Scientist: The target is a bacterial addiction module antidote protein: MNSGTSRPHDEAVVEMLKADPEFANEYLAVALEQADQPGGQQALLAALRHIAEAQGMSAVAERAGMPRESLYRALSPRGNPTLKTWLAVLNATGLHLSVVRPH

The starting design is a nanobody, numbered sequentially along its chain: QVQLVESGGGLVQPGGSLRLSCVDSRSILGTYINNWYRQAPGKERELVAALLQGGASGYADSVKGRFTISRDNAKNTVYLQMRDLKPEDTAVYYCNLEAPFRDTDFPWGQGTQVTVSS

Co-folded model of the target and the binder:
């Protein structure tokens, strides 16, 4: 059973994330802004997964202090990582949260 | 439903320029990622440029530095400015919308043909 039909698209997005830190920052920021919408948590996990893929899943997992398989599961579409885990992954990708006020 | 109409393609010589347009009849471009794709004969459709809701843009390596994506919300139009065109840029170009990380089922338009040859 074929489970993935848009792999070339995802690969292109990962390459864009690799090439441009400002694109990557906005990519995650948009997912965060929409996190409370229907499907928003899944979108947020996918955004961080693509950023981790852009940096290398094994390298990110090592920096986050977890097995690669645990990182993959935590960022999967059905993942529900703890806040501690989510922050560890964010830090391992070189990103930090900040707070901005909407208008 | 969402209807996106591509235009601005044509026949150009290598080194030439074209600007493609994609008009959105429902005025929802600012809500989604705005993407340009291309499909050359015998190849899979590939993403060449992406414009995020806040204005950040990304490009495939093969077009970086030569293509620029932009949006005019007042005209409900996203553009792909192509410069220094090469024969390998020959393809049908499509625009489409993408919800971040969710399944999005926006119908594809007919596309606009770009042919780069001497």
């Amino acid at each position: 059973m074929n489970s993935g039909t848009s792999r070339p698209h995802d690969e292109a997005v990962v390459e864009m994330l690799k090439a441009d830190p400002e694109f990557a920052n906005e990519y995650l920021a948009v997912a965060l802004e929409q996190a409370d919408q229907p499907g928003g948590q899944q979108a947020l996990l996918a955004a961080l997964r693509h950023i981790a893929e852009a940096q290398g899943m094994s390298a990110v997992a090592e920096r986050a202090g977890m097995p690669r398989e645990s990182l993959y599961r935590a960022l999967s579409p059905r993942g529900n990582p703890t806040l501690k885990t989510w922050l560890a992954v964010l830090n391992a990708t070189g990103l930090h949260l900040s707070v901005v006020r909407p208008h | 439903q969402v209807q996106l109409v591509e235009s601005g393609g044509g026949l150009v010589q290598p080194g030439g320029s074209l600007r493609l347009s994609c008009v959105d009849s429902r005025s929802i471009l600012g809500t989604y990622i705005n993407n340009w794709y291309r499909q050359a004969p015998g190849k899979e459709r590939e993403l060449v440029a992406a414009l995020l809701q806040g204005g950040a843009s990304g490009y495939a390596d093969s077009v970086k530095g030569r293509f620029t994506i932009s949006r005019d919300n007042a005209k409900n139009t996203v553009y792909l400015q192509m410069r220094d065109l090469k024969p390998e840029d020959t393809a049908v170009y499509y625009c489409n919308l993408e919800a971040p990380f969710r399944d999005t089922d926006f119908p594809w338009g007919q596309g606009t043909q770009v042919t780069v040859s001497s």

How does it sit?

Colleague: Every structure and binding outcome here is computed, not measured. The nanobody lies against the target's helices. Its framework Tyr37 and CDR3 Glu98 hydrogen-bond to target His9, while CDR2 Leu52 rests against target Phe23, Glu26 and Tyr27. In CDR3, Pro100 meets target Val30, and Phe101 covers target Tyr27 and a patch of alanines.

Scientist: What does L52I do?

Colleague: Predicted binding is greatly reduced. Leucine fits against target Phe23, Glu26 and Tyr27, but with isoleucine the binder cannot be placed reliably. Branching next to the backbone may suit this spot poorly.

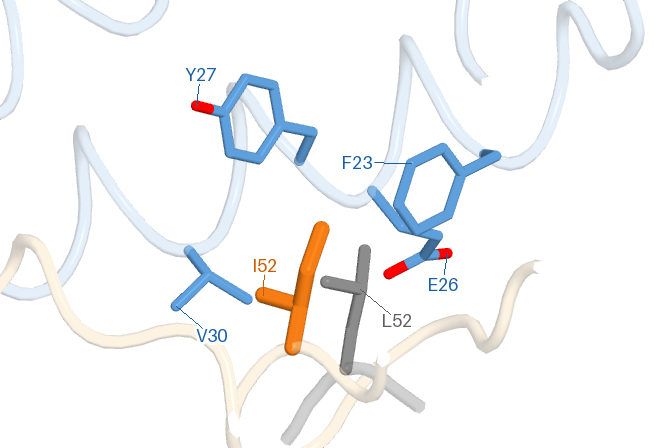
L52I beside target Phe23, Glu26, Tyr27 and Val30, with the old side chain gray, the new one orange and target residues blue. Each close-up shows one of several predicted models, with close polar atoms joined by dashes; only those that persist from model to model count as bonds in the text.

Scientist: And E98S?

Colleague: Predicted binding is unchanged, so the starting design remains the parent. Serine gives up the hydrogen bond to target His9, while binder Pro100 picks up target Ala31. That bond appears dispensable.

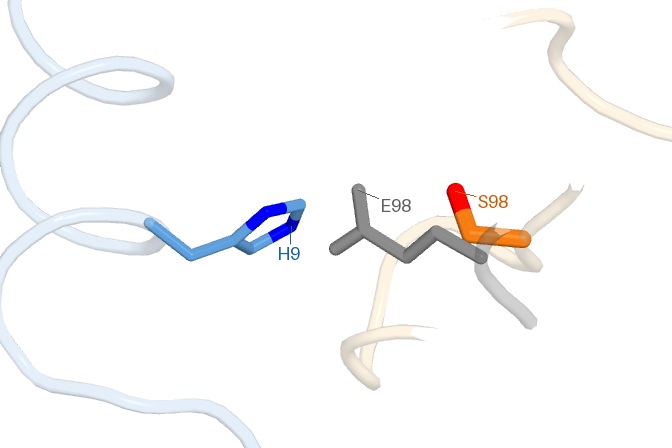
E98S beside target His9.

Scientist: What about T31D+F101Y?

Colleague: There is no clear predicted gain or loss, and neither change is kept. CDR1 position 31 has no stable contact either way. At 101, the more polar tyrosine trades target Tyr27 and the alanines for Gln34 and Gln37.

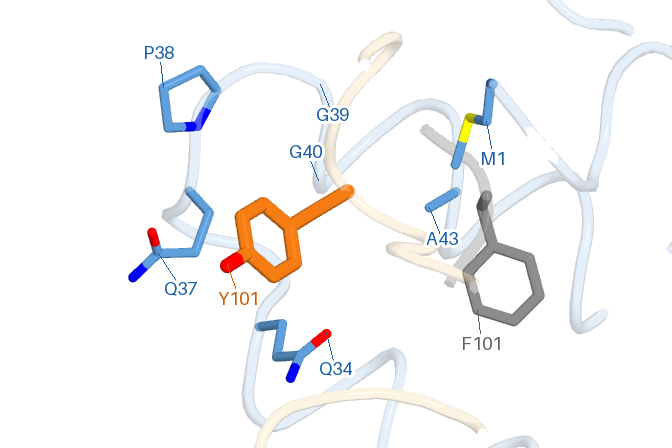
F101Y near target Gln34, Gln37 and Ala43, with the old binder laid onto the new pose.

Scientist: How does E98S+P100M+R102G fare?

Colleague: Predicted binding is improved, and this becomes the parent. Where proline met target Val30, the longer, flexible methionine also reaches Tyr27, Ala31 and Ala43. Ser98 only grazes target His9, and Gly102 loses arginine's hydrogen bond to the backbone of target Pro38. The pose shifts, moving binder Phe101 off target Tyr27 and Ala31 and onto Gln42 and Pro77. Methionine's hydrophobic reach plausibly helps, but this step does not isolate it.

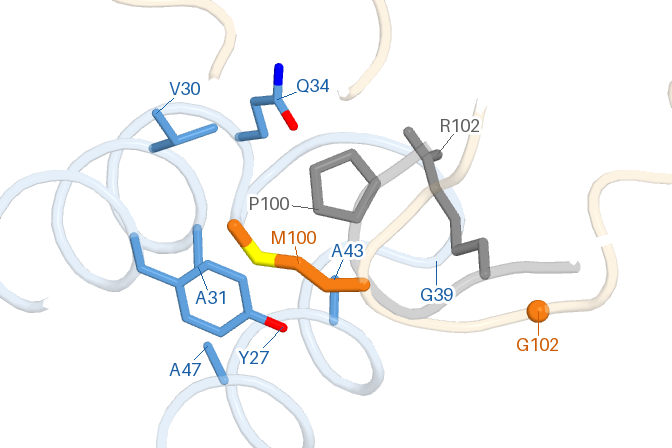
P100M+R102G near target Tyr27, Val30, Ala31, Gly39 and Ala43.

Scientist: What happens with L52A+Q53R in CDR2?

Colleague: It brings a large predicted loss. In the parent, Leu52 covers target Phe23, Glu26 and Tyr27, and Gln53 meets target Val30; the variant has no dependable pose. Alanine may leave a gap, though arginine could also contribute.

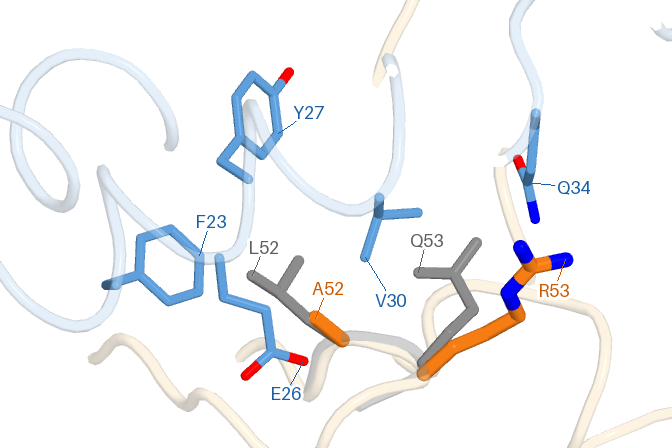
L52A+Q53R laid onto the earlier design's pose, near target Phe23, Glu26, Tyr27 and Val30.

Scientist: And L52S alone?

Colleague: It is predicted to weaken binding sharply, again without a trustworthy pose. Small, polar serine probably cannot replace leucine against the rings of target Phe23 and Tyr27.

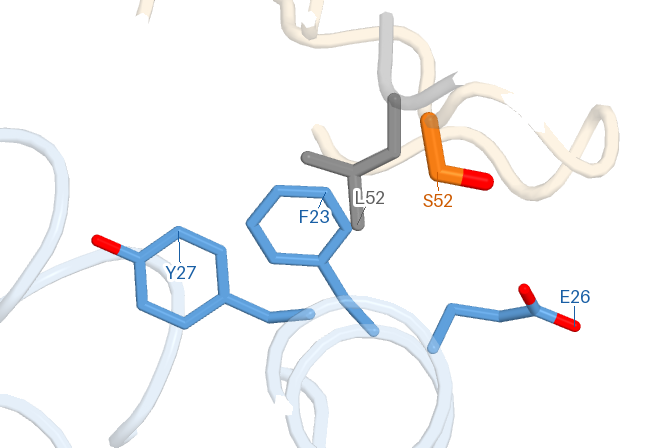
L52S beside target Phe23, Glu26 and Tyr27.

Scientist: What does T31E+G54N give?

Colleague: A predicted gain, and both changes join the parent. In CDR2, Gly54 bonded to target Glu26 through its backbone; asparagine hydrogen-bonds to Glu26 and also leans on target Val30. Glu31 loses threonine's faint touch on target Gln34. As the pose shifts, binder Gln53 bonds to Gln34 and Phe101 reaches target Val13 and Phe23, while Tyr37 loses its bond to target His9. Asparagine looks the likelier contributor, but the changes are not separated.

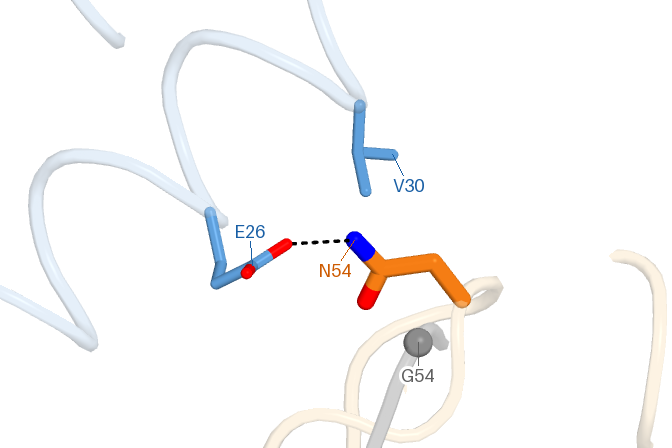
G54N beside target Glu26 and Val30.

Scientist: How about G58I?

Colleague: Predicted binding is reduced. This CDR2 glycine scarcely meets target Met16 and Phe23, and isoleucine packs against both. However, the binder moves, losing the Gln53 bond to target Gln34 and Tyr37's packing on target His9. The added bulk may cost more elsewhere than it gains locally.

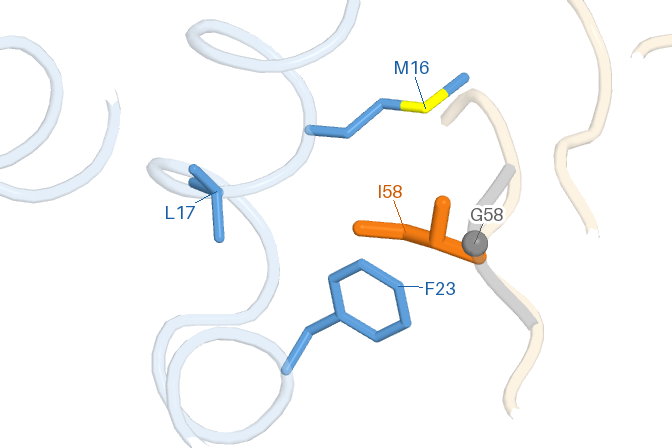
G58I beside target Met16, Leu17 and Phe23.

Scientist: And L52I+S57L+G102A?

Colleague: The predicted loss is large. Ile52 keeps leucine's partners and adds target Val30, position 57 still skims target Asp20 and Phe23, and Ala102 drops glycine's faint contacts. In the shifted pose, binder Asp103 loses its salt bridge to target Arg7. The local contacts explain little, although the result agrees with L52I alone.

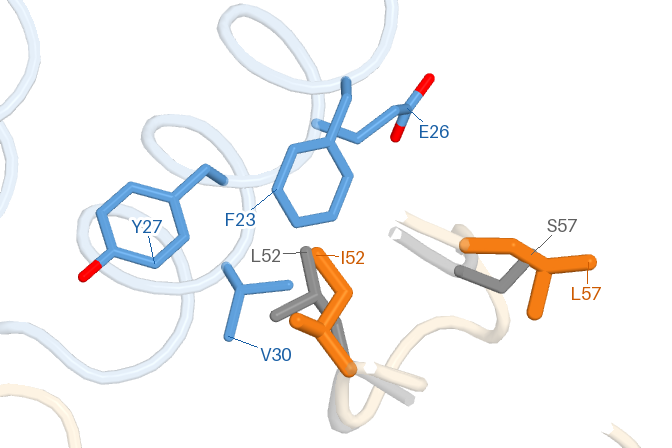
L52I+S57L near target Phe23, Glu26, Tyr27 and Val30.

Scientist: What comes of N54H+G58K+G102Y?

Colleague: Predicted binding falls steeply, and no reliable pose emerges. The step replaces the asparagine that bonds to target Glu26 and puts large side chains where two glycines lay close to the target. Crowding is plausible, but no single change can be blamed.

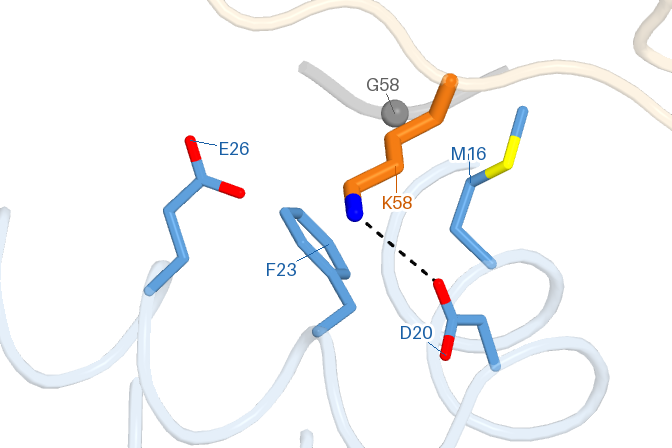
G58K near target Met16, Asp20, Phe23 and Glu26.

Scientist: What about G102L by itself?

Colleague: Predicted binding stays about level, and the parent stands. Glycine brushed target Arg7, His9 and Val13; leucine just brushes His9 and Ala46. The pose adjusts, bringing binder Met100 onto target Tyr27 and Val30, so some bulk at 102 seems tolerated.

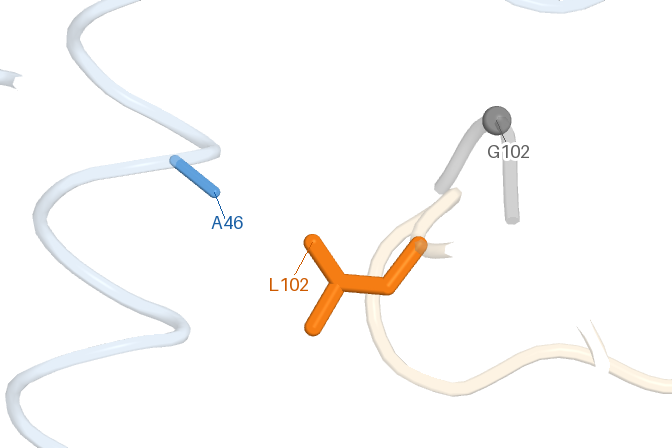
G102L near target Ala46, with the old binder laid onto the new pose.

Scientist: And M100D?

Colleague: Predicted binding is essentially unchanged, so methionine stays. In this parent it lies on target Gln42 and Ala43, whereas aspartate meets Tyr27, Ala43 and Ala46. A charge seems ill suited to that largely nonpolar patch, but new contacts elsewhere, including binder Ile33 on target Tyr27, may compensate.

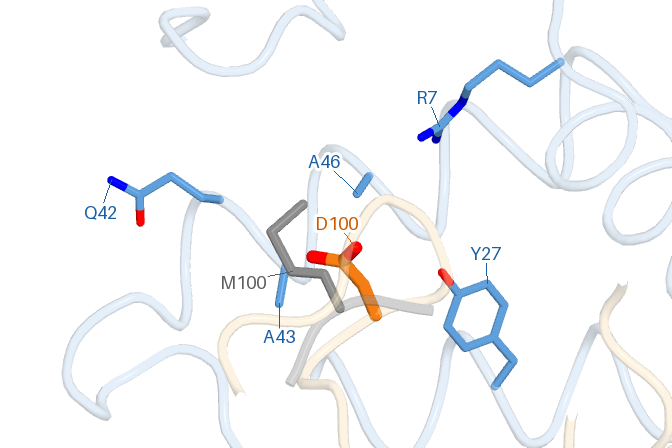
M100D near target Tyr27, Gln42, Ala43 and Ala46.

Scientist: What does F101T do?

Colleague: It is predicted to strengthen binding and is carried forward. Phenylalanine lay against target Val13, Phe23 and Tyr27, with a backbone bond to Arg7; threonine sits on target Gln42 and Ala43. The pose shifts, so binder Met100 regains target Tyr27 and Tyr37 bonds to target His9 again, though the Asp103 salt bridge goes. The smaller residue may let its neighbor settle onto the hydrophobic patch.

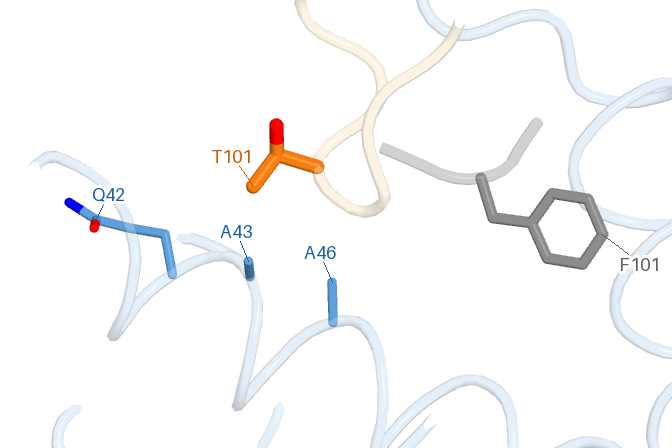
F101T near target Gln42, Ala43 and Ala46, with the old binder laid onto the new pose.

Scientist: How does Y59F fare?

Colleague: It makes no appreciable difference to predicted binding and is not kept. Either ring at this CDR2 position only grazes target Met16, suggesting the hydroxyl matters little.

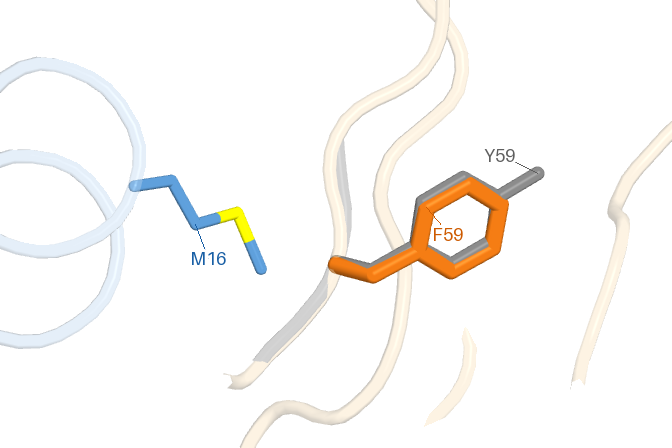
Y59F beside target Met16.

Scientist: And Y59S+S98A?

Colleague: That is a predicted loss. Ser59 remains marginal at target Met16. Ala98 packs against target His9, which serine only brushed, but binder Leu47 loses its contact there. Either that exchange or removing the ring at 59 could be responsible.

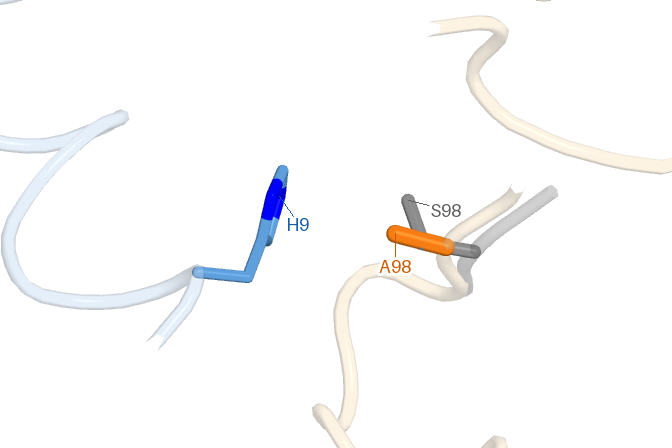
S98A beside target His9.

Scientist: What about N35H+G58F+M100V?

Colleague: Predicted binding is much reduced. Methionine spanned target Tyr27, Val30, Ala31 and Ala43; the shorter valine retains only Ala43. Phe58 presses on target Phe23 and Glu26, and CDR1 position 35 swaps a light touch on target His9 for Ala12. The binder shifts, and its Tyr37 bond to His9 breaks. Lost reach at 100 and bulk at 58 are both plausible causes.

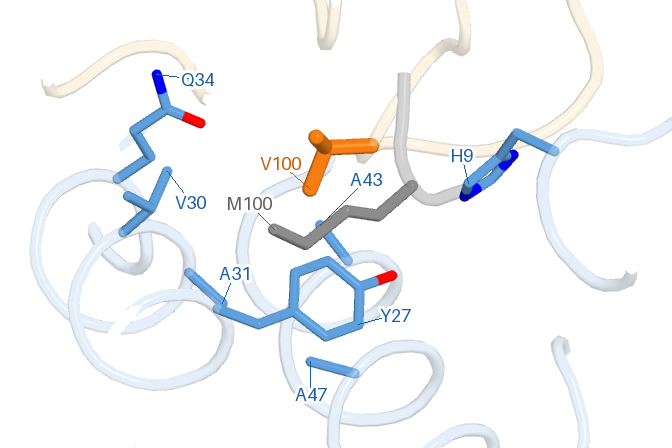
M100V near target Tyr27, Val30, Ala31 and Ala43.

Scientist: What happens with L52M+T104P?

Colleague: The pair is predicted to weaken binding. Met52 keeps target Phe23, Tyr27 and Val30 but loses Glu26, while Pro104 gives up faint contacts with target Asn2 and Ser3. A poorer fit at 52 or a stiffer CDR3 could explain it.

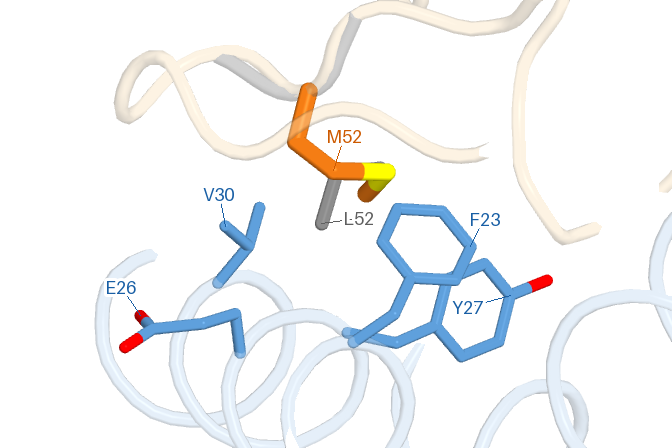
L52M beside target Phe23, Glu26, Tyr27 and Val30.

Scientist: And M100K?

Colleague: Predicted binding drops greatly. The pose shifts, and lysine holds only target Ala43, giving up Tyr27, Val30 and Ala31. Lost hydrophobic packing is a likelier explanation than simply carrying a charge, since aspartate was tolerated in an earlier parent, where it reached Tyr27.

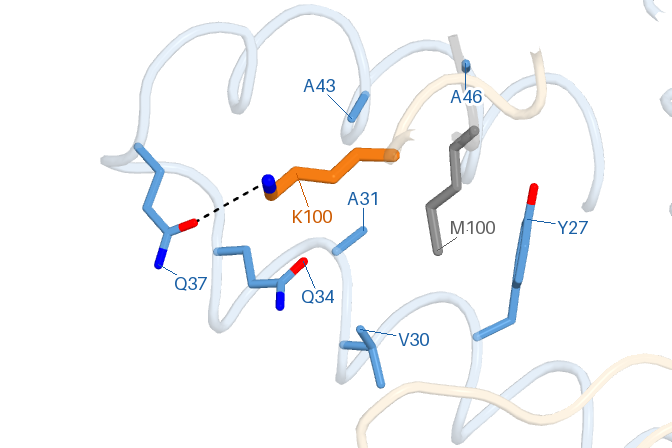
M100K near target Tyr27, Val30, Ala31 and Ala43.

Scientist: Which design comes out best overall?

Colleague: The one carrying T31E+G54N+E98S+P100M+F101T+R102G. Its predicted binding is greatly improved over the start, and its interface is modelled with confidence. Its sequence is: QVQLVESGGGLVQPGGSLRLSCVDSRSILGEYINNWYRQAPGKERELVAALLQNGASGYADSVKGRFTISRDNAKNTVYLQMRDLKPEDTAVYYCNLSAMTGDTDFPWGQGTQVTVSS

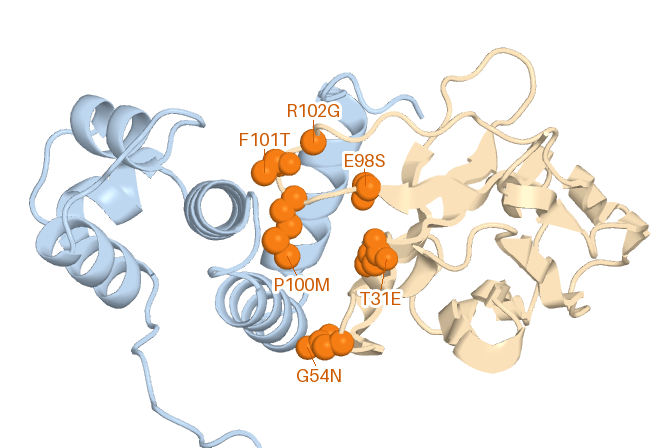
The whole final complex, with the target pale blue, the binder pale orange and side chains that differ from the start as orange spheres.

Scientist: So what does this target want from a binder?

Colleague: The predictions favor hydrophobic cover of the helix bearing target Phe23, Tyr27 and Val30. Binder position 52 does best with leucine, and even isoleucine is a poor substitute. At 100 they favor a long, nonpolar methionine spanning target Tyr27, Val30, Ala31 and Ala43, with a small threonine at 101 beside it on target Gln42 and Ala43.

Around that core, the favored design has Asn54 hydrogen-bonding to target Glu26, Gln53 against target Val30, and framework Tyr37 and Leu47 holding the helix around target His9. The predictions argue against replacing Leu52, adding bulk at Gly58, or putting anything at 100 that gives up the hydrophobic patch. An added contact is worth judging by what happens to the rest of the interface.